The target is the SseB protein N-terminal domain-containing protein from Actinomycetes, in a sequence that may be one domain of it: MTAAPDVQPAMDAYQAAQGDETYDNVLRLLVKADLLVVIDPDGDGNAPTHIRNGRGERVALAFTDSTRLVAFYEGRAVDVQQRPAADVLALVAKEYDVLIIDAQHPSSFATTPEWIRGVLDEAQ
The starting binder is a nanobody, numbered, like the target, sequentially along the chain shown: EVQLVESGGGLVQAGGSLRLSCVASGINLNANALAWYRQPPGNERDWVATIIGRKIDYADSVKGRFTVSRDNAKNTLYLQMNSLEPEDTATYYCWDLNMFIWGQGTLVTVSS

Co-folded model of the target and the binder:
């Protein structure tokens, strides 16, 4: 049985040495991983929740583990699902403007539909 | 304890230049998604620019005149503002998208 890769070391490496190579490595591992998402209570039951930034963009939130998710929501009751990150990435590329993974954690990672579509195309 | 501190604002004549700095403490900015916003007197905050990874996007009103950069060794985000106009008068804020934190702002006044 092959476990989904742990993307946290790659996210740590990108934070430590920001660059195109470390950024692309996060995306490369991410497409093979799982993410936790909080489901938007006003959606159709499958859409990750979002926030809006000062530009009015839809910012999707996802988490690499439950500890970081719980820290962000500080005990609020939320509806959590684990999903293949590739599915989350495909949805974000289509319907959101930004994805933040592990928001408010020092090793957080942010990406956009342009970058996501690039990595999904490369994986073909 | 996590702070963003903007500096470099001041009074400048139209056509002039300023470089704003945003220095972080308690977090590492190197890899975070970052943005500049500005708030003109009596108005809401307007988006100026965003840097995510290697991609930098600018509001149309500043494109070609403003440049974002970062200095990883100094944990600092910069906004180089050239060809300043009176309409650029505002308090400028940096924003860390990953951490959801704002700086306190630095005032830029552009006189005719």
């Amino acid at each position: 049985m092959t476990a989904a890769p742990d993307v946290q070391p790659a996210m740590d490496a990108y934070q430590a040495a920001q660059g195109d190579e470390t950024y692309d490595n996060v995306l490369r591992l991410l497409v093979k991983a799982d993410l936790l998402v909080v489901i938007d209570p006003d959606g159709d039951g499958n859409a990750p929740t979002h926030i809006r930034n000062g530009r009015g963009e839809r910012v999707a939130l996802a988490f690499t583990d439950s500890t970081r998710l719980v820290a962000f929501y500080e005990g609020r009751a939320v509806d959590v699902q684990q999903r293949p990150a590739a599915d989350v990435l495909a949805l974000v590329a289509k319907e959101y403007d930004v994805l933040i993974i592990d928001a408010q954690h020092p090793s957080s990672f942010a990406t956009t539909p342009e970058w996501i579509r690039g990595v999904l195309d490369e994986a073909q | 304890e996590v702070q963003l501190v903007e500096s470099g604002g001041g009074l400048v004549q139209a056509g002039g230049s300023l470089r704003l700095s945003c220095v972080a403490s308690g977090i590492n900015l190197n890899a975070n998604a970052l943005a500049w916003y500005r708030q003109p007197p009596g108005n809401e905050r307007d988006w100026v620019a965003t840097i995510i990874g290697r991609k930098i996007d600018y509001a149309d009103s500043v494109k070609g005149r403003f440049t974002v950069s970062r200095d990883n060794a100094k944990n600092t985000l910069y906004l180089q503002m050239n060809s300043l106009e009176p309409e650029d008068t505002a308090t400028y804020y940096c924003w860390d998208l990953n951490m959801f934190i704002w700086g306190q702002g630095t005032l830029v006044t552009v006189s005719s």
Every structure and verdict below is a prediction model's reading of the interface, not a laboratory measurement.

The first variant, N32A, came out behind the parent in the prediction. Asn32 sits in CDR1, where its side chain hydrogen-bonded to the target's Gln15. Alanine is smaller and has no polar group to replace that bond, which may account for the drop. The model gave no dependable placement for this variant, so its new contacts cannot be read.

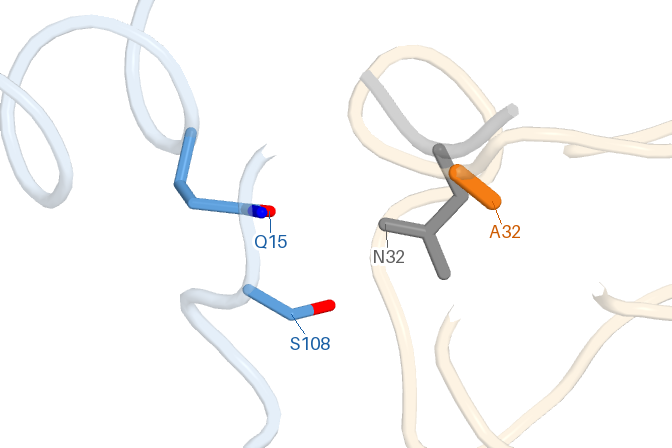
N32A in close-up, with the old side chain in gray, the new one in orange, and the target's Gln15 and Ser108 in blue. Here and below, any dashes link polar atoms that lie close in one sampled model; a bond that most other predictions lack is treated as absent in the text.

N32R, made on the same unchanged parent, scored far below it in the prediction. The residue replaced was again the CDR1 asparagine that bonded to the target's Gln15. Arginine is polar too, but much longer and positively charged, and that bulk or charge may suit this spot poorly. The pose was again too uncertain to show what the new side chain touched.

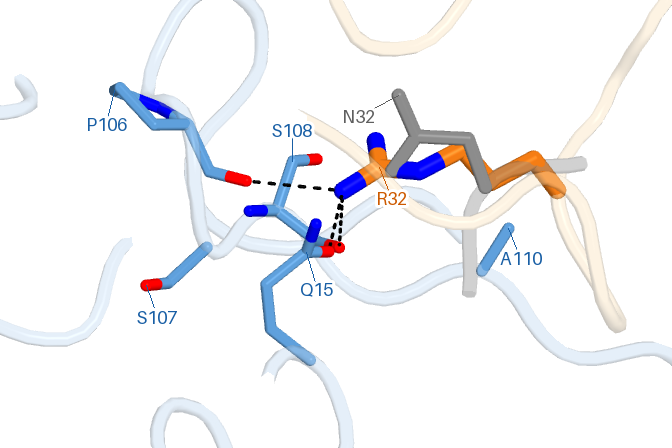
N32R in close-up, with the target's Gln15, Pro106, Ser107, Ser108 and Ala110.

N98I moved to CDR3 and was predicted to fall far behind the parent. Asn98 did several jobs at once: its backbone paired with the backbone of the target's Gln104, while its side chain hydrogen-bonded to Ser108, including that residue's backbone, and packed against it. Isoleucine has a greasy side chain that cannot make those hydrogen bonds, a likely reason for the loss. No reliable pose was available to show what remained.

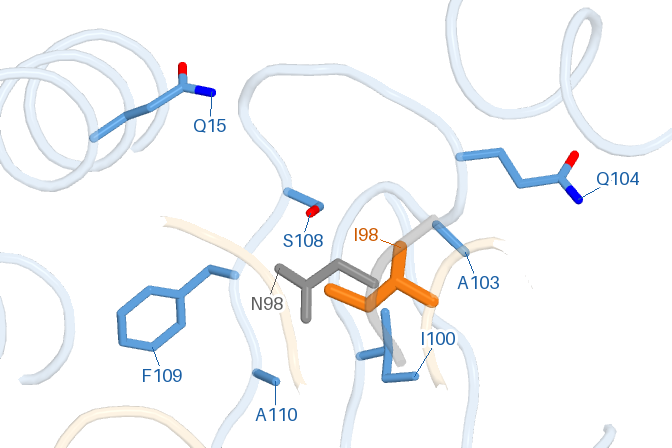
N98I in close-up, with the target's Gln15, Ile100, Ala103, Gln104, Ser108, Phe109 and Ala110.

N28Y, in CDR1, finished level with the parent in the prediction. Asn28 had only grazed the target's Gln15, and the much larger tyrosine did no more. Elsewhere, the binder's Phe100 picked up packing against the target's Gln104. With so little contact at position 28 before or after, a flat result is unsurprising. The parent was kept.

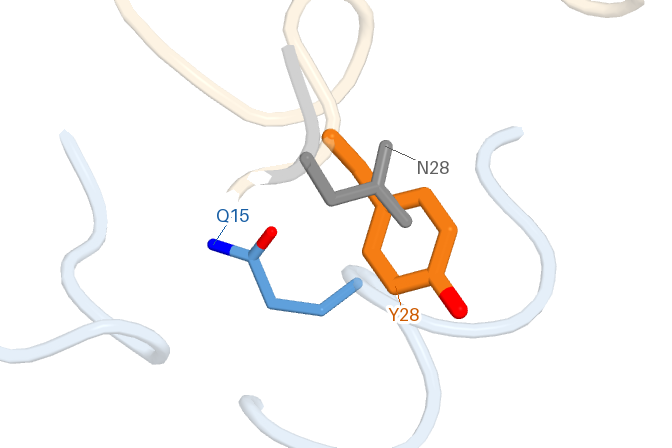
N28Y in close-up, beside the target's Gln15.

I52P, in CDR2, scored far below the parent in the prediction. Ile52 had packed against the target's Ala110 and Thr112 with a flexible, greasy side chain. Proline is also nonpolar, but smaller and locked into a rigid ring, so it may have cost both packing and the local shape of the loop. That remains an inference, because the variant had no trustworthy pose.

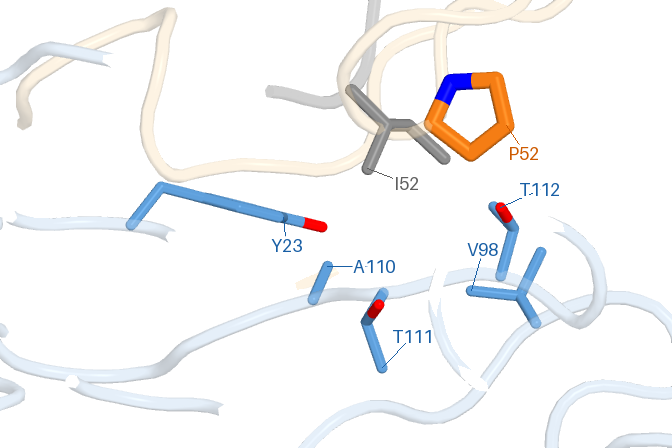
I52P in close-up, with the target's Tyr23, Val98, Ala110, Thr111 and Thr112.

N98L + F100I, a pair in CDR3, came out far behind the parent in the prediction. Asn98 held the polar contacts to Gln104 and Ser108 already described, and the binder's Phe100 packed on the target's Ile51, Phe72, Ile100 and Ala103. Leucine cannot replace the asparagine side chain's hydrogen bonds, which may have hurt, but the two replacements were made together and neither can be blamed alone. The pose was not settled enough to compare contacts.

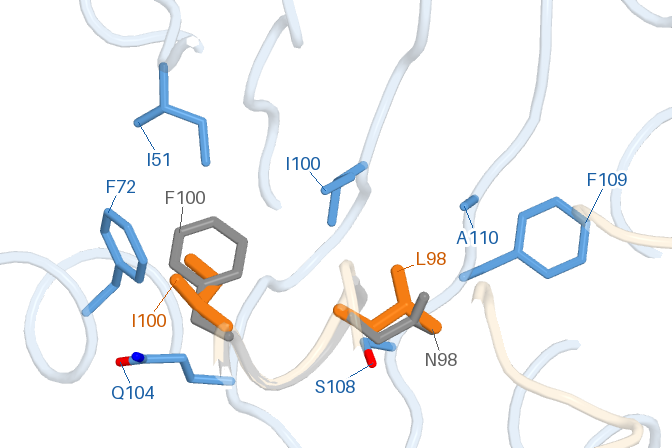
N98L + F100I in close-up, with the target's Ile51, Phe72, Ile100, Gln104, Ser108, Phe109 and Ala110.

G53H + F100I, joining CDR2 and CDR3, scored far above the parent in the prediction and became the new parent. Gly53, with no side chain, had only brushed the target's Tyr14 and Tyr23. His53 hydrogen-bonded to Tyr14 and Asp20 and packed on Tyr14, Gly19, Tyr23 and Trp115. The binder's Ile100 kept the packing on Ile51 and Phe72 but gave up that on the target's Ile100 and Ala103. Ile52 gained contact with Trp115 as Arg54 lost it. The new contacts at 53 are a plausible source of the gain, though the pair was never split.

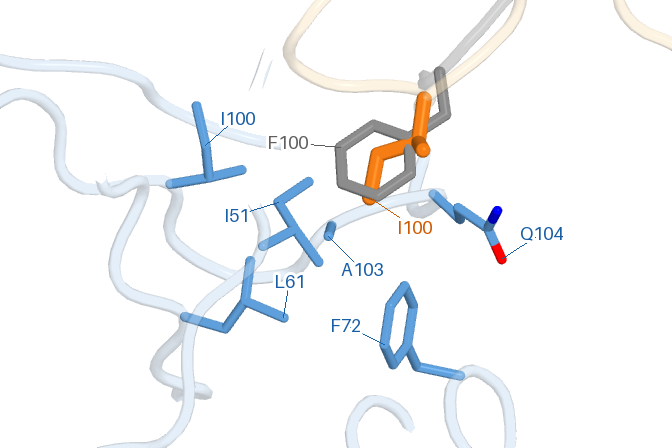
The F100I replacement in close-up, with the target's Ile51, Leu61, Phe72, Ile100, Ala103 and Gln104.

A31N, in CDR1, was predicted to match the new parent. Ala31 packed on the target's Tyr14, Gln15 and Gln18. The asparagine side chain added hydrogen bonds to the backbones of Tyr14 and Gln15 and still packed on Tyr14 and Gln18, though no longer on Gln15. The polar gain may have been offset by the lost packing. The parent stayed in place.

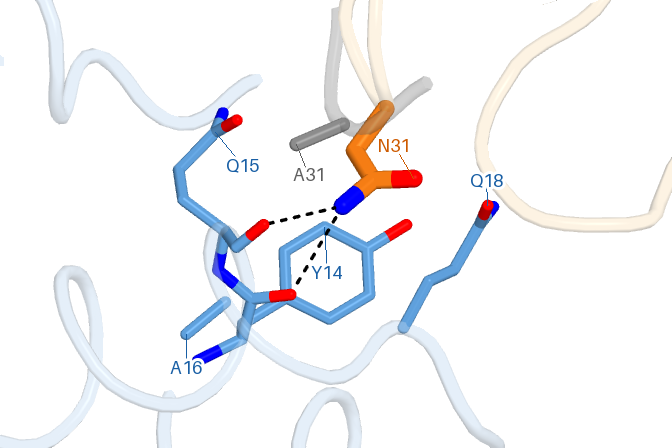
A31N in close-up, with the target's Tyr14, Gln15, Ala16 and Gln18.

N32L returned to CDR1 and came out behind the parent in the prediction. In this parent Asn32 no longer held its hydrogen bond and only skimmed the target's Gln15 and Ser108. Leucine kept a faint touch on Ser108 alone, while Ile52 gained packing on Ala110. Swapping a polar side chain for a greasy one may be unfavorable here, but the small change in contacts does not really explain the result.

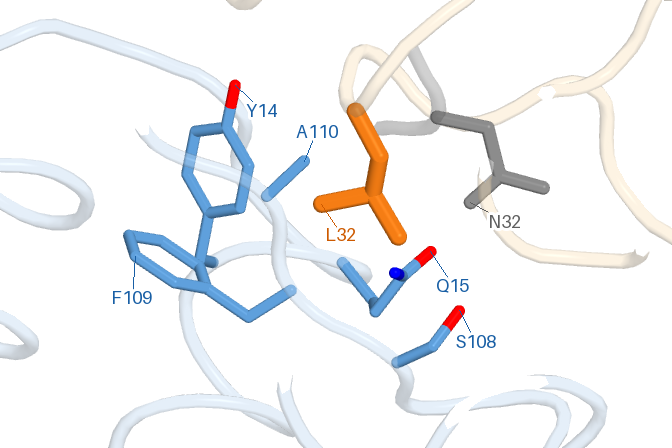
N32L in close-up, with the target's Tyr14, Gln15, Ser108, Phe109 and Ala110.

R54K, in CDR2, scored neither above nor below the parent to any real degree in the prediction. Arg54 packed on the target's Asp20 and formed a salt bridge with it. Lysine did both as well. Since it carries the same positive charge, an even result makes sense.

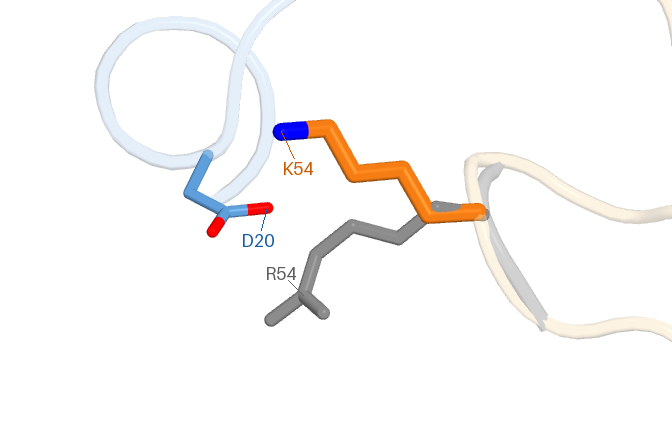
R54K in close-up, beside the target's Asp20.

L97V + N98L, neighbors in CDR3, came out far behind the parent in the prediction. Leu97 had merely grazed the target's Ile100, and Val97 packed on it. Leu98 kept the backbone pairing with Gln104 and spread over Ile100, Ser108, Phe109 and Ala110, but lost the asparagine side chain's hydrogen bond to the Ser108 backbone. Asn30 also gained a backbone hydrogen bond to Gln18, and Ile52 gained packing on Ala110. Added greasy contact evidently did not make up for whatever was lost, perhaps that polar bond, though the pair leaves the cause open.

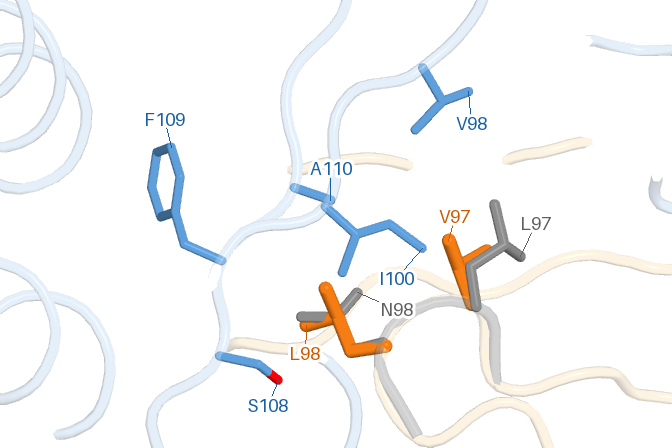
L97V + N98L in close-up, with the target's Val98, Ile100, Ser108, Phe109 and Ala110.

R54I, again in CDR2, ended about even with the parent in the prediction. The salt bridge and packing between Arg54 and the target's Asp20 disappeared, leaving isoleucine with only light touches on Asp20 and Trp115. An uncharged side chain cannot form that salt bridge, so the model seems to give the charge pair little weight here.

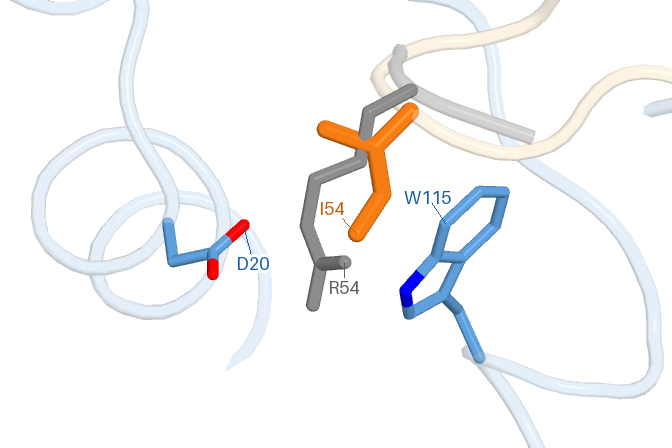
R54I in close-up, with the target's Asp20 and Trp115.

I27V + R54I added a CDR1 replacement to the previous one, and the prediction again showed no meaningful difference from the parent. Neither Ile27 nor Val27 had a steady contact with the target, and the two side chains are similar in size and greasiness. Ile54 behaved as before, losing the salt bridge to Asp20.

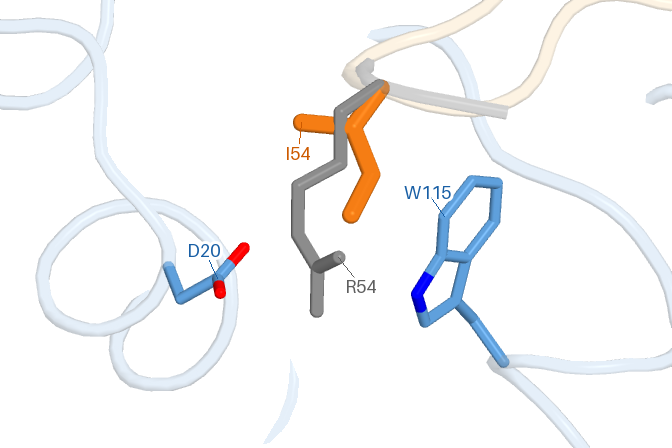
The R54I replacement within I27V + R54I, with the target's Asp20 and Trp115.

A31I + N98D, spanning CDR1 and CDR3, scored below the parent in the prediction. Ile31 packed on the same Tyr14, Gln15 and Gln18 as alanine had. Asp98 kept the backbone pairing with Gln104 and the packing on Ser108, but its hydrogen bond now went to Ser108 itself instead of that residue's backbone. Ile52 gained packing on Ala110. Aspartate's negative charge may be less welcome than neutral asparagine, yet the contacts do not settle which replacement mattered.

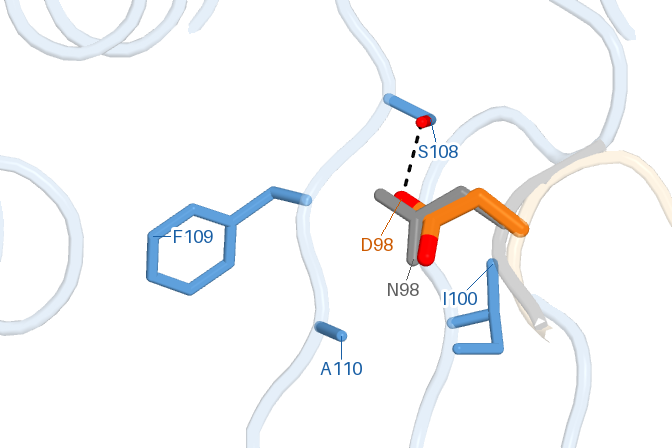
The N98D replacement in close-up, with the target's Ile100, Ser108, Phe109 and Ala110.

H53W, in CDR2, came out on a par with the parent in the prediction. His53 had combined hydrogen bonds to Tyr14 and Asp20 with packing on Tyr14, Gly19, Tyr23 and Trp115. The larger aromatic tryptophan lost those bonds but packed on all of these residues and Gln18. Elsewhere, Ile52 let go of Trp115, Lys55 lost its salt bridge with Glu114, and Asn98 lost its bond to the Ser108 backbone. Broader packing may have balanced the lost polar contacts.

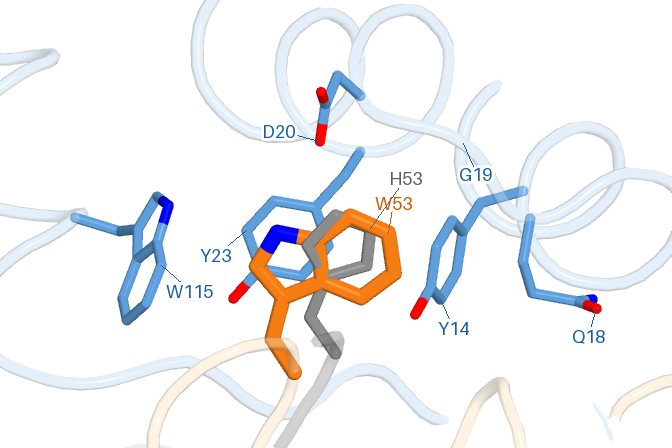
H53W in close-up, with the target's Tyr14, Gln18, Gly19, Asp20, Tyr23 and Trp115.

L97Y, in CDR3, came out ahead of the parent in the prediction and took its place. Leu97 had just touched the target's Ile100. Tyr97 packed on Glu57, Val59, Val98 and Ile100 and hydrogen-bonded to Glu57. In the framework, Tyr37 gained packing on Asn53 and a hydrogen bond to Glu57, and Asp46 formed a salt bridge with Arg55, while Trp47 lost its packing there. Tyrosine's large ring and polar hydroxyl suit a patch that is both greasy and polar, a likely reason for the gain.

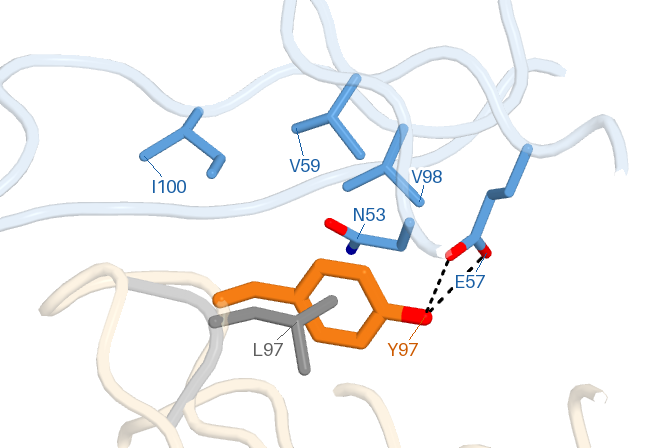
L97Y in close-up, with the target's Asn53, Glu57, Val59, Val98 and Ile100.

W95I + N98Y, both in CDR3, scored far below this newest parent in the prediction. Trp95 had packed on the target's Asn53, and Ile95 made no steady contact. Tyr98 kept the backbone pairing with Gln104 and packed on Ser108, Phe109 and Ala110, but the side-chain bond to the Ser108 backbone was gone. Ile52 gained packing on Ala110, while Ala31 lost its packing on Tyr14 and Gln15. Lost aromatic packing at 95 and lost polar contact at 98 could each have contributed, and the pair does not separate them.

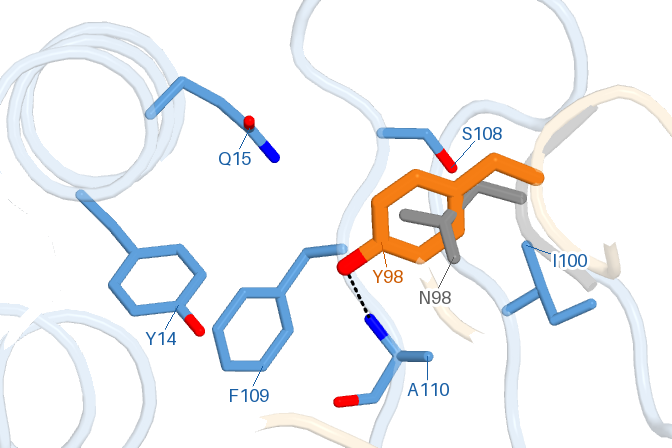
The N98Y replacement in close-up, with the target's Tyr14, Gln15, Ile100, Ser108, Phe109 and Ala110.

D57E, in CDR2, was predicted to perform much like the parent. Asp57 had no steady contact, and the longer glutamate, with the same negative charge, only brushed the target's Arg55. Around it, Trp47 regained packing on Arg55 and Asn98 gained a hydrogen bond to Ser108, while Tyr37 lost packing on Asn53, Asp46 lost its salt bridge with Arg55, and Tyr97 lost packing on Ile100. These shifts may have canceled out. The parent was left unchanged.

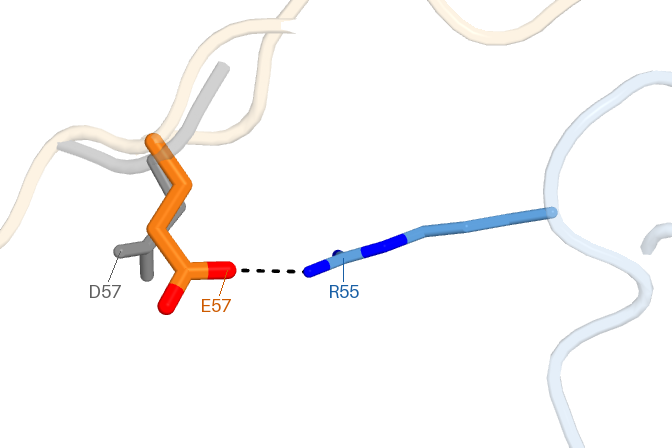
D57E in close-up, beside the target's Arg55.

The best design overall was therefore the start carrying G53H + F100I + L97Y, which the prediction placed far above the start: EVQLVESGGGLVQAGGSLRLSCVASGINLNANALAWYRQPPGNERDWVATIIHRKIDYADSVKGRFTVSRDNAKNTLYLQMNSLEPEDTATYYCWDYNMIIWGQGTLVTVSS

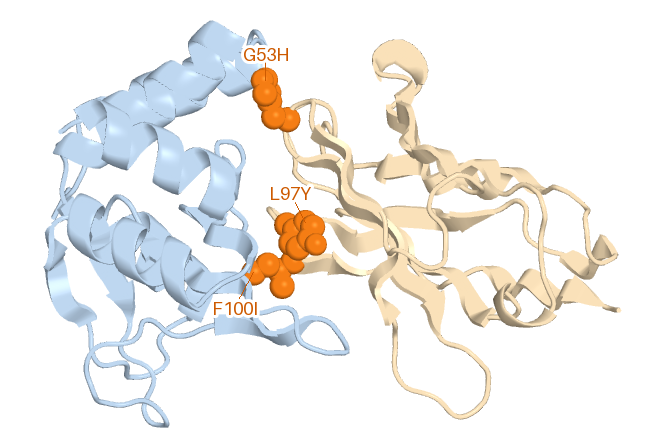
The whole final complex, with the target in pale blue, the binder in pale orange, and the side chains that differ from the start as orange spheres.

For this target, the predictions favored a binder that fills two patches with aromatic side chains that can also hydrogen-bond. At position 53, histidine reached Tyr14, Asp20, Tyr23 and Trp115. Tryptophan did equally well, so broad aromatic contact appears to matter more than one exact bond, although the gain over glycine was seen only alongside F100I. At position 97, tyrosine beat leucine on its own, covering Val59, Val98 and Ile100 while bonding to Glu57.

Position 98 is best left as asparagine, which joins Gln104 and Ser108 through backbone and side chain. Isoleucine alone was far worse, and leucine, aspartate and tyrosine all appeared in losing pairs, so the case against those three is less certain. Position 32 also favored asparagine over alanine, leucine and especially arginine, though its contacts only partly show why. Position 52 wants a greasy side chain such as isoleucine, and proline should be avoided there. Isoleucine at 100 belongs to the best design and packs on Ile51, Phe72 and Ala103, but its own effect was never isolated. Trp95 is worth keeping for its packing on Asn53, with the same caution.

Other positions gave more freedom. Arginine, lysine and isoleucine were interchangeable at 54, despite the salt bridge to Asp20, and the single changes at 28, 31 and 57 made little difference. Lys55 pairs with Glu114 in the final model but was never varied. The predictions favor spending new changes where a side chain can gain real contact, and sparing the polar anchor at 98.